User: The target is a CATRA-Associated Small Protein domain-containing protein from Lentzea: MVTIDPELVRDVAEKIQWFVDGRRTPNVWQRFDSALTAVGAAHGANDAAAMEQVLYELELLSRRVAEKQGQESAEEPPPKVRDRANELVHTLLPDDEQDE

The starting binder is a nanobody: QVQLQESGGGSVQAGGSLTLSCAASGYTSSINAMGWFRQAPGKENEGVAAISRRYRTTTYADSVKGRFTISRDNAKDTVYLRMNSLKPEDTAIYYCASLRLPRLSSEDADYWGQGTQVTVSS

Folding the sequences together gives this model.
């Protein structure tokens, strides 16, 4: 079995959307941007272990954001990061899941 | 606290089959993945197979692909390693581990079982 679990893919896409819907520090955006690259690579290679690894890393990053506090230096996503995230979510989710 | 108990080890002739089991108990809701590692005499511990608890992700060492199959029964908090076409090189102590990720890195292991011996004679 080499097909990536659709639930894993959906959970990754949901986490990406969670990040871009908030304000984060530049360091968080840098780490998130690196994670987007890793998601794209895992998806392109049909590599489920790599995909699950990136979800784990995103979950860790999201917990640090939530626990630290988060009123210092937080910014909207840089435009390039937002664009990459939106494009990736579109790639990950099937067309039928994009219906209203 | 998590405890892991392996079973199913033993001696078998080359070409034979064995199935290992690993039952987890304790605070098992914290386990994200489980896997098998092995250590042969004079060798480093090496990852054999791992499986995600939440997803269908499995990972295998190249040396066992096509011969070994990892599976799970989440209702029993148990993973299985079905080993077919066994070779003398598979002789080792096999350890079950709870893992943060379904990959073959002992750095991801939180808890270890005590090990079960598998001996494959030629």
């Amino acid at each position: 079995m080499v097909t990536i679990d659709p639930e894993l893919v959906r959970d990754v896409a949901e986490k990406i959307q969670w990040f871009v819907d908030g304000r984060r520090t530049p360091n968080v955006w840098q780490r998130f941007d690196s994670a987007l690259t890793a998601v794209g690579a895992a998806h392109g290679a049909n590599d489920a272990a790599a995909m699950e690894q990136v979800l784990y890393e995103l979950e860790l990053l999201s917990r640090r954001v939530a626990e630290k506090q988060g009123q210092e230096s937080a910014e909207e996503p840089p435009p390039k990061v937002r664009d990459r995230a939106n494009e990736l979510v579109h790639t990950l989710l099937p067309d039928d899941e994009q219906d209203e | 606290q998590v405890q892991l108990q392996e079973s199913g080890g033993g001696s078998v002739q080359a070409g034979g089959s064995l199935t290992l089991s690993c039952a987890a108990s304790g605070y098992t809701s914290s386990i994200n993945a489980m896997g098998w590692f092995r250590q042969a005499p004079g060798k480093e511990n090496e990852g054999v197979a791992a499986i995600s608890r939440r997803y269908r992700t499995t990972t295998y060492a190249d040396s066992v692909k096509g011969r070994f199959t990892i599976s799970r029964d989440n209702a029993k908090d148990t993973v299985y390693l079905r080993m077919n076409s066994l070779k003398p090189e598979d002789t080792a102590i096999y350890y079950c581990a709870s893992l943060r990720l379904p990959r073959l890195s002992s750095e991801d292991a939180d808890y270890w079982g005590q090990g079960t011996q598998v001996t494959v004679s030629s």

Where do they meet?

Model: At an acidic, mostly helical patch. With each chain numbered sequentially, binder Tyr55 in CDR2 lies against target Asp5, Glu7, Leu8, Glu52 and Leu55 and hydrogen-bonds to Asp11. Binder Ser52 and Thr57 hydrogen-bond to target Glu52, while binder Arg54 forms salt bridges with target Asp11 and Glu59. CDR3 covers target Glu52, Gln53 and Tyr56. These structures and all the binding effects, however plausible, are computed rather than measured.

User: Does Tyr55→His + Thr57→Lys in the binder compromise recognition of the target?

Model: Yes, predicted recognition is severely compromised. No reliable pose emerges, so the new contacts are unknown. The shorter histidine may not reach target Asp11, and lysine may be too long for the spot where threonine rests on target Ala48 and Ala49. The starting design remains the running best.

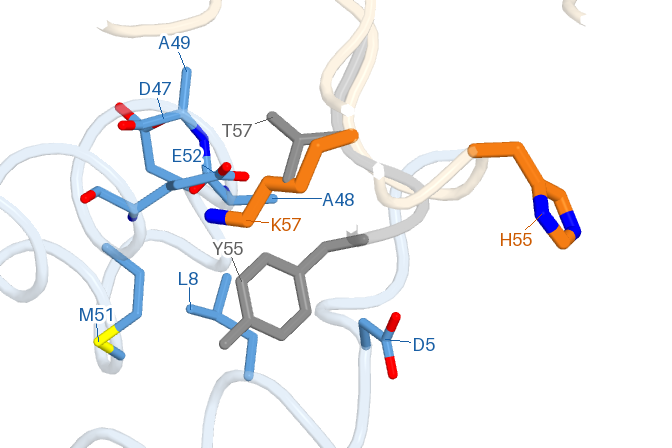
Tyr55→His + Thr57→Lys overlaid on the earlier pose, with old side chains gray, new ones orange, and target residues, including Leu8, Ala48 and Glu52, blue. Throughout, dashed lines are the polar contacts of just the one model drawn; the text follows the consensus of the predictions, so the two can differ.

User: If we swap in Asn32→Leu + Leu101→Tyr, does the binder hold on any differently?

Model: Yes, it is predicted to hold on better, and this becomes the running best. In CDR1, Asn32 only grazes target Tyr56, whereas leucine packs against it. In CDR3, Tyr101 keeps the old leucine's contacts with target Gln53 and Tyr56, though here not Glu52. A nonpolar side chain and an aromatic ring plausibly enclose the target's tyrosine better, but their contributions cannot be separated.

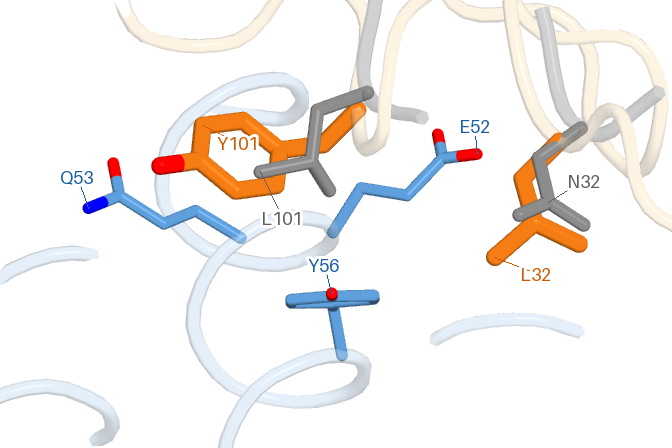
Asn32→Leu + Leu101→Tyr beside target Glu52, Gln53 and Tyr56.

User: If the running best acquires Arg56→Ile + Thr59→Val + Tyr101→Phe, which way does binding move?

Model: Sharply downward, in the prediction. Ile56 keeps the backbone hydrogen bond to target Asp5 and adds packing there, Phe101 still meets target Gln53 and Tyr56, and Val59 gives up a faint touch on target Ala49. Elsewhere, binder Thr57 loses its packing with target Ala49, as does binder Arg100 with target Tyr56. The loops may sit less snugly, though these modest changes hardly explain so large a drop.

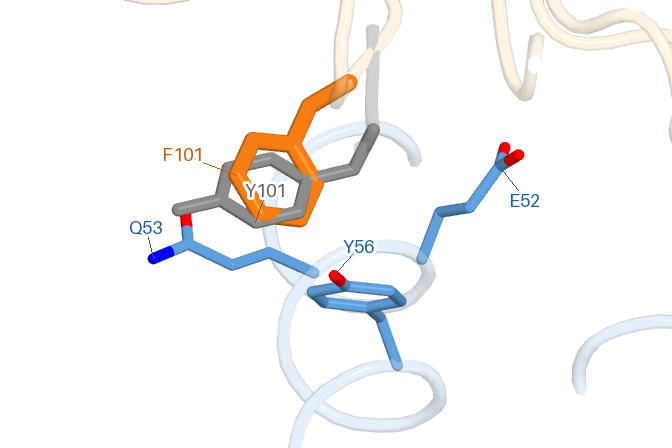
Tyr101→Phe with target Glu52, Gln53 and Tyr56.

User: Is the Leu32→Val + Ser52→Lys + Arg56→Phe mutant predicted to be the better binder?

Model: No, it is predicted to be far worse, with no dependable placement on the target. The original residues contact target Tyr56, Glu52 and Asp5, respectively. Lysine complements glutamate in charge, but it may not fit where a small serine makes a close hydrogen bond.

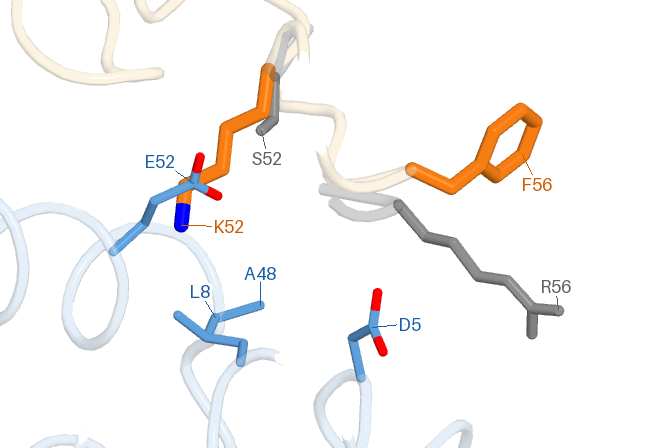
Ser52→Lys + Arg56→Phe overlaid on the earlier pose, near target Asp5, Leu8, Ala48 and Glu52.

User: Should Tyr55→Ile + Thr57→Leu be avoided?

Model: Yes, predicted binding drops steeply, and the bound arrangement is uncertain. Tyr55 and Thr57 hydrogen-bond to target Asp11 and Glu52, respectively. Hydrocarbon side chains cannot do that, so they might cover those carboxylates without giving them a partner.

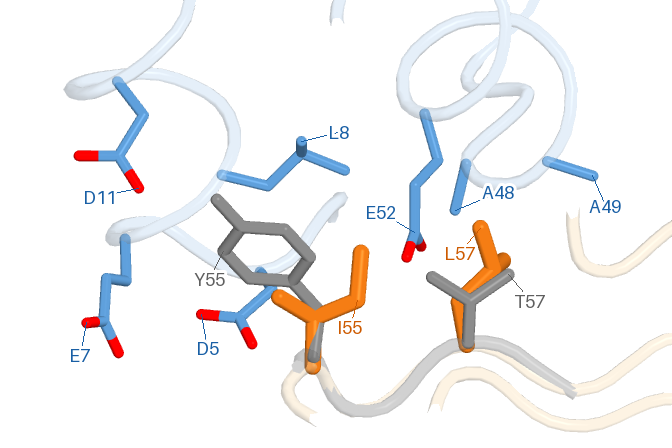
Tyr55→Ile + Thr57→Leu overlaid on the earlier pose, near target Asp11, Ala49 and Glu52.

User: How does Tyr55→Glu + Arg56→Leu rank against the running best?

Model: Far below it in predicted binding, without a trustworthy pose. The mutations remove a broadly packed ring and a positive charge, and introduce a negative charge where the binder faces target Asp5, Glu7 and Asp11. Repulsion is a reasonable suspect.

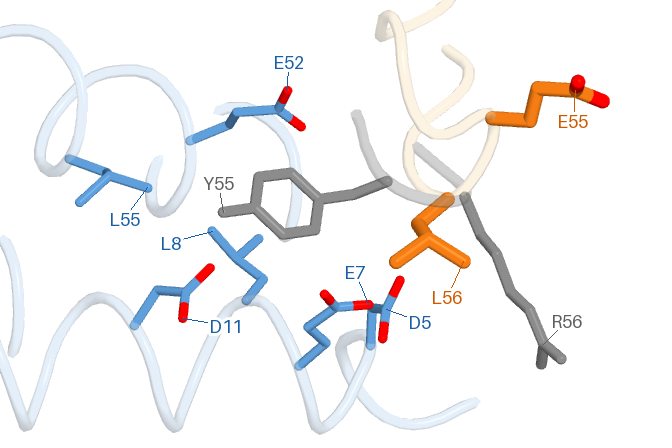
Tyr55→Glu + Arg56→Leu overlaid on the earlier pose, near target Asp5, Glu7 and Asp11.

User: Does Tyr55→Phe + Thr57→His + Tyr101→Leu compromise recognition?

Model: Yes, modelled recognition suffers greatly, and the binder docks differently. Phe55 lies against target Ala13, Glu14, Gln17, Val89, Leu93 and Gln98, His57 meets target Arg10, and Leu101 meets target Asp11. All three positions abandon their old partners, perhaps because the lost hydroxyls help specify the original site.

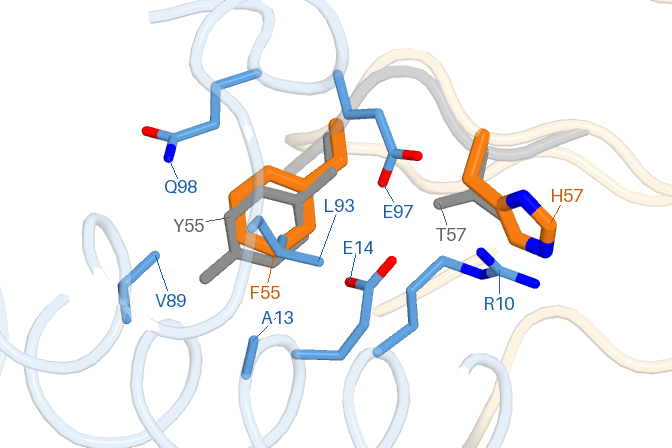
Tyr55→Phe + Thr57→His near target Arg10, Glu14 and Leu93, with the old binder overlaid on the new pose.

User: With Thr28→Ile + Arg100→Asn swapped in, does the binder's hold change?

Model: Yes, its predicted hold improves, and both mutations carry forward. Arg100 only packs against target Tyr56, while Asn100 also hydrogen-bonds to it. The short amide seems well matched to that tyrosine. Position 28 in CDR1 has no lasting target contact before or after, though an indirect contribution remains possible.

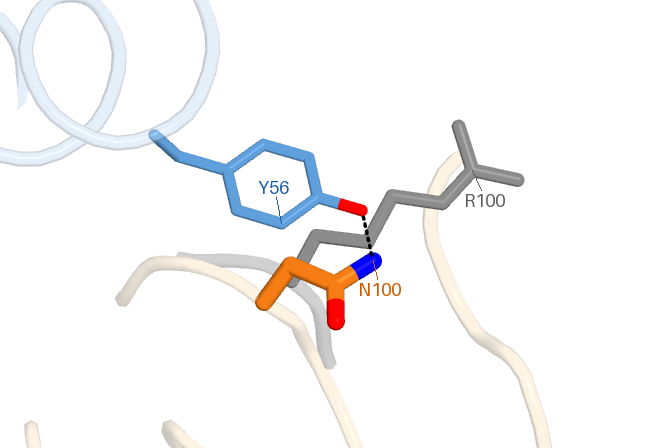
Arg100→Asn beside target Tyr56.

User: Suppose the running best acquires Arg54→Tyr + Thr57→Leu. Where does binding go?

Model: Far downward, by prediction, and no pose is convincing. In the running best, Arg54 forms a salt bridge with target Glu59, and Thr57 hydrogen-bonds to target Glu52. Tyrosine lacks the charge and leucine the hydroxyl, so two links to the acidic surface probably disappear together.

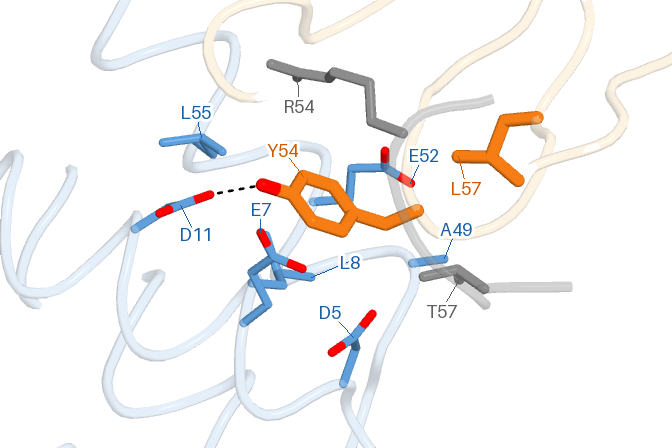
Arg54→Tyr + Thr57→Leu with target Asp11, Ala49, Glu52 and Leu55.

User: Is Tyr55→Val + Arg103→Tyr predicted to bind better?

Model: No, it is predicted to bind much worse, and its position is unresolved. Valine is probably too small to span the surface that Tyr55 covers, and its side chain cannot hydrogen-bond to target Asp11. Replacing Arg103 also puts a hydrogen bond and packing with target Gln53 at risk.

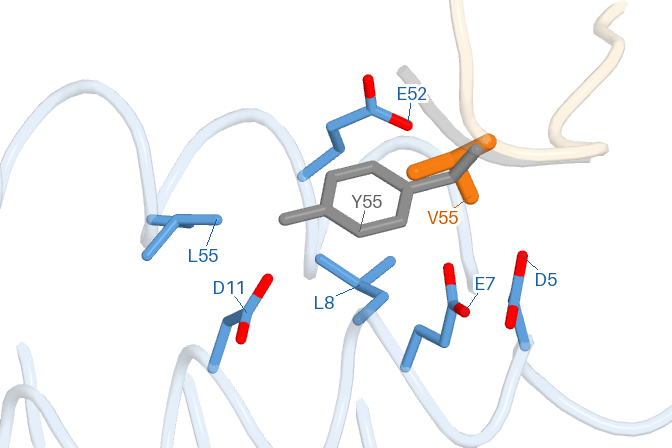
Tyr55→Val overlaid on the earlier pose, near target Leu8, Asp11 and Leu55.

User: Should Tyr55→His + Thr57→Phe + Pro102→Tyr be avoided?

Model: Yes, computed binding falls heavily, with no clear docking arrangement. Binder Thr57 and Pro102 are compact residues lying against target Ala49 and Glu52. Large rings there could crowd the helix, while histidine offers less surface than Tyr55.

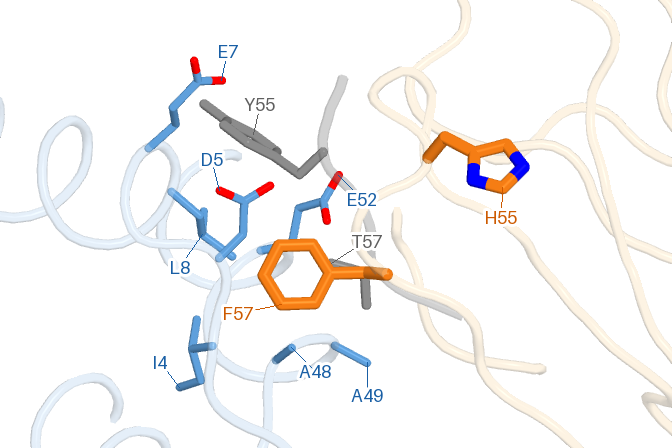
Tyr55→His + Thr57→Phe overlaid on the earlier pose, near target Leu8, Ala49 and Glu52.

User: Where does Arg56→Ser + Arg103→Lys + Ser105→Asp rank against the running best?

Model: Above it in predicted binding, so it takes over as the running best. Ser56 retains the backbone hydrogen bond to target Asp5 and adds another, as suits a short hydroxyl side chain beside a carboxylate. Lys103 preserves arginine's hydrogen bond and packing with target Gln53 and also reaches Ala49. Position 105 makes no consistent target contact either way. The added contacts may explain the gain, but no mutation is isolated.

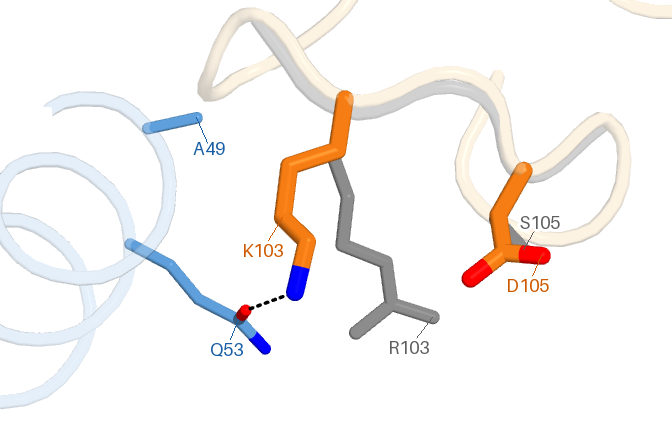
Arg103→Lys + Ser105→Asp with target Ala49 and Gln53.

User: Is recognition compromised by Tyr55→Trp + Thr59→Ser?

Model: Yes, severely, according to the prediction. Tryptophan still lies against target Asp5, Leu8, Glu52 and Leu55, but loses Glu7 and Asp11, including the hydrogen bond. Binder Ser56 also loses both bonds to target Asp5, suggesting that the larger ring disturbs its neighbor. Position 59 only brushes target Ala49 with either side chain.

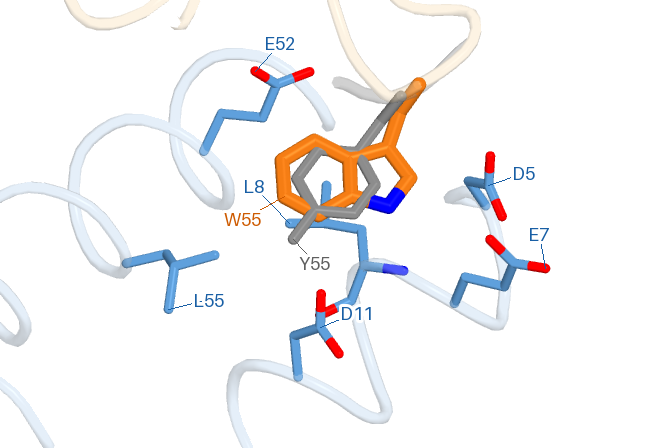
Tyr55→Trp among target Asp5, Glu7, Leu8 and Asp11.

User: If we swap in Ser52→Ala + Arg54→Pro, does the binder hold on differently?

Model: Yes, it is expected to lose much of its hold, and it cannot be placed reliably. Alanine lacks the hydroxyl for bonding to target Glu52, and proline cannot form the salt bridge to target Glu59. Proline may also distort the CDR2 backbone.

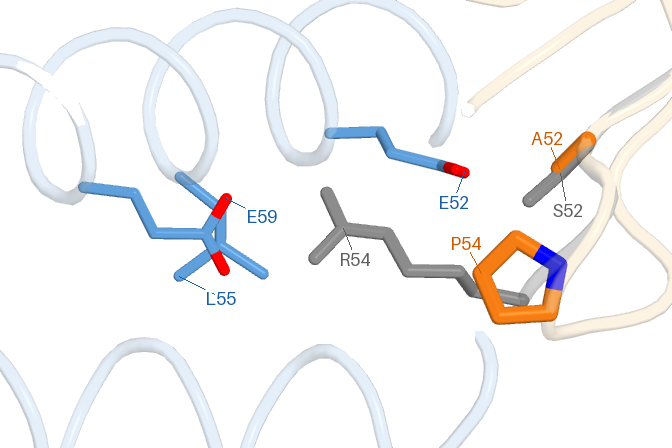
Ser52→Ala + Arg54→Pro overlaid on the earlier pose, near target Glu52, Leu55 and Glu59.

User: Which direction does binding take if the running best acquires Tyr55→Phe + Tyr101→Leu + Pro102→Phe?

Model: Steeply downward, as computed, leaving the new contacts uncertain. Phe55 keeps a ring but lacks the hydroxyl for target Asp11. The other two mutations reshape the CDR3 surface facing target Ala49, Glu52, Gln53 and Tyr56, so the loss cannot be pinned on that hydroxyl alone.

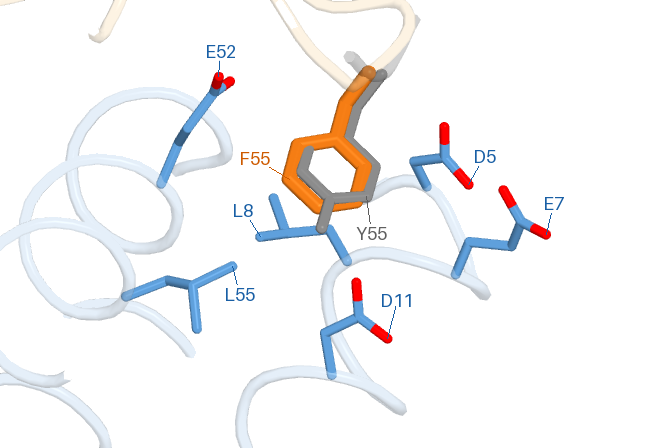
Tyr55→Phe with target Leu8, Asp11, Glu52 and Leu55.

User: Is the Asn100→Arg + Tyr101→Leu mutant predicted to be the better binder?

Model: No, it is predicted to be worse. Both positions return to their starting residues. Arg100 packs against target Tyr56 without the hydrogen bond, and Leu101 keeps target Gln53 and Tyr56 but misses Glu52, which Tyr101 touches in the running best. Binder Pro102 and Lys103 also lose packing with target Ala49, and Lys103 with target Gln53. The Asn100 and Tyr101 pair may therefore help seat the neighboring stretch of CDR3.

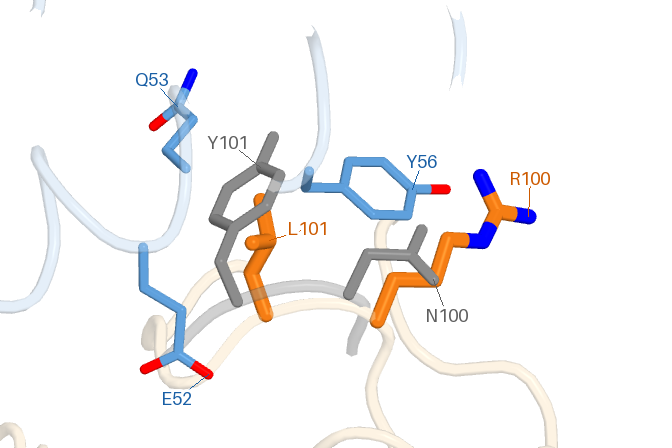
Asn100→Arg + Tyr101→Leu beside target Glu52, Gln53 and Tyr56.

User: Should we avoid Tyr55→Leu + Tyr101→Leu?

Model: Yes, predicted binding plunges, and no credible pose appears. Each loop loses a ring that spans several target residues. Since Leu101 is compatible with docking at this site in other designs, the loss of Tyr55 and its bond to target Asp11 is the likelier problem.

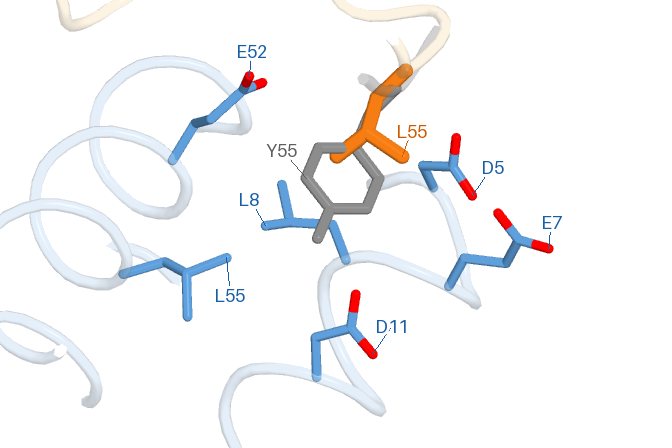
Tyr55→Leu overlaid on the earlier pose, near target Leu8, Asp11 and Leu55.

User: How should Arg54→Thr + Tyr101→Asn be ranked against the running best?

Model: Far below it in modelled binding, with the complex poorly defined. Threonine is uncharged and probably too short to reach target Glu59, while asparagine offers much less surface than tyrosine to target Glu52, Gln53 and Tyr56.

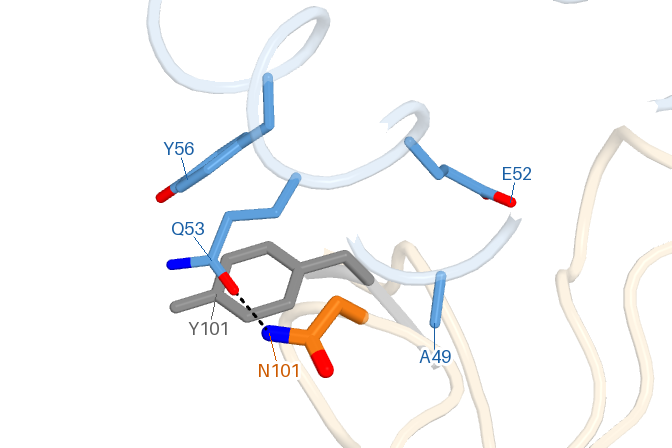
Tyr101→Asn with target Ala49, Glu52, Gln53 and Tyr56.

User: Which design is best overall?

Model: The one carrying Thr28→Ile + Asn32→Leu + Arg56→Ser + Arg100→Asn + Leu101→Tyr + Arg103→Lys + Ser105→Asp. It is predicted to bind far better than the start, with a confidently modelled interface. Its sequence is: QVQLQESGGGSVQAGGSLTLSCAASGYISSILAMGWFRQAPGKENEGVAAISRRYSTTTYADSVKGRFTISRDNAKDTVYLRMNSLKPEDTAIYYCASLNYPKLDSEDADYWGQGTQVTVSS

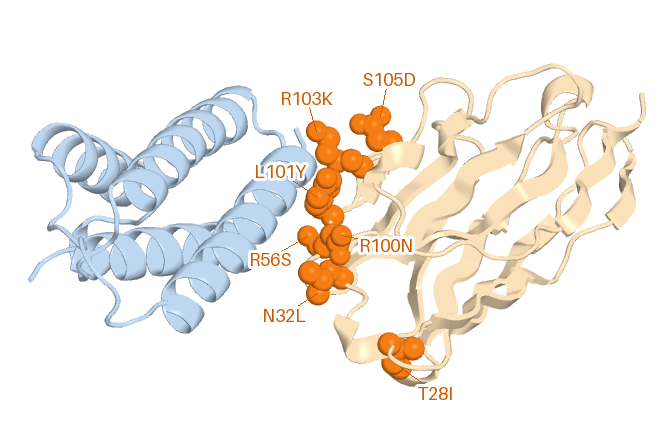
The final complex, with the target pale blue, the binder pale orange, and side chains that differ from the start as orange spheres.

User: What does this target want from a binder?

Model: The predictions favor a CDR2 that gives the target's carboxylates well-placed partners. That means Tyr55 for broad packing and a hydrogen bond to target Asp11, positive Arg54 for target Glu59, and small hydroxyl side chains: Ser52 and Thr57 for target Glu52, and Ser56 for target Asp5.

They also favor surrounding target Tyr56 with the binder's nonpolar Leu32, hydrogen-bonding Asn100 and aromatic Tyr101. Next to these, compact Pro102 rests on target Ala49 and Glu52, and Lys103 bonds to target Gln53.

Because the mutations come in groups, single-position preferences are inferences. Still, every mutant that replaces binder Ser52, Arg54, Tyr55 or Thr57 is predicted to bind far worse. The predictions favor keeping those four and avoiding bulk at binder positions 52, 57 and 102, negative charge at 55, and hydrocarbon side chains in place of hydroxyls that bond to the target's acids.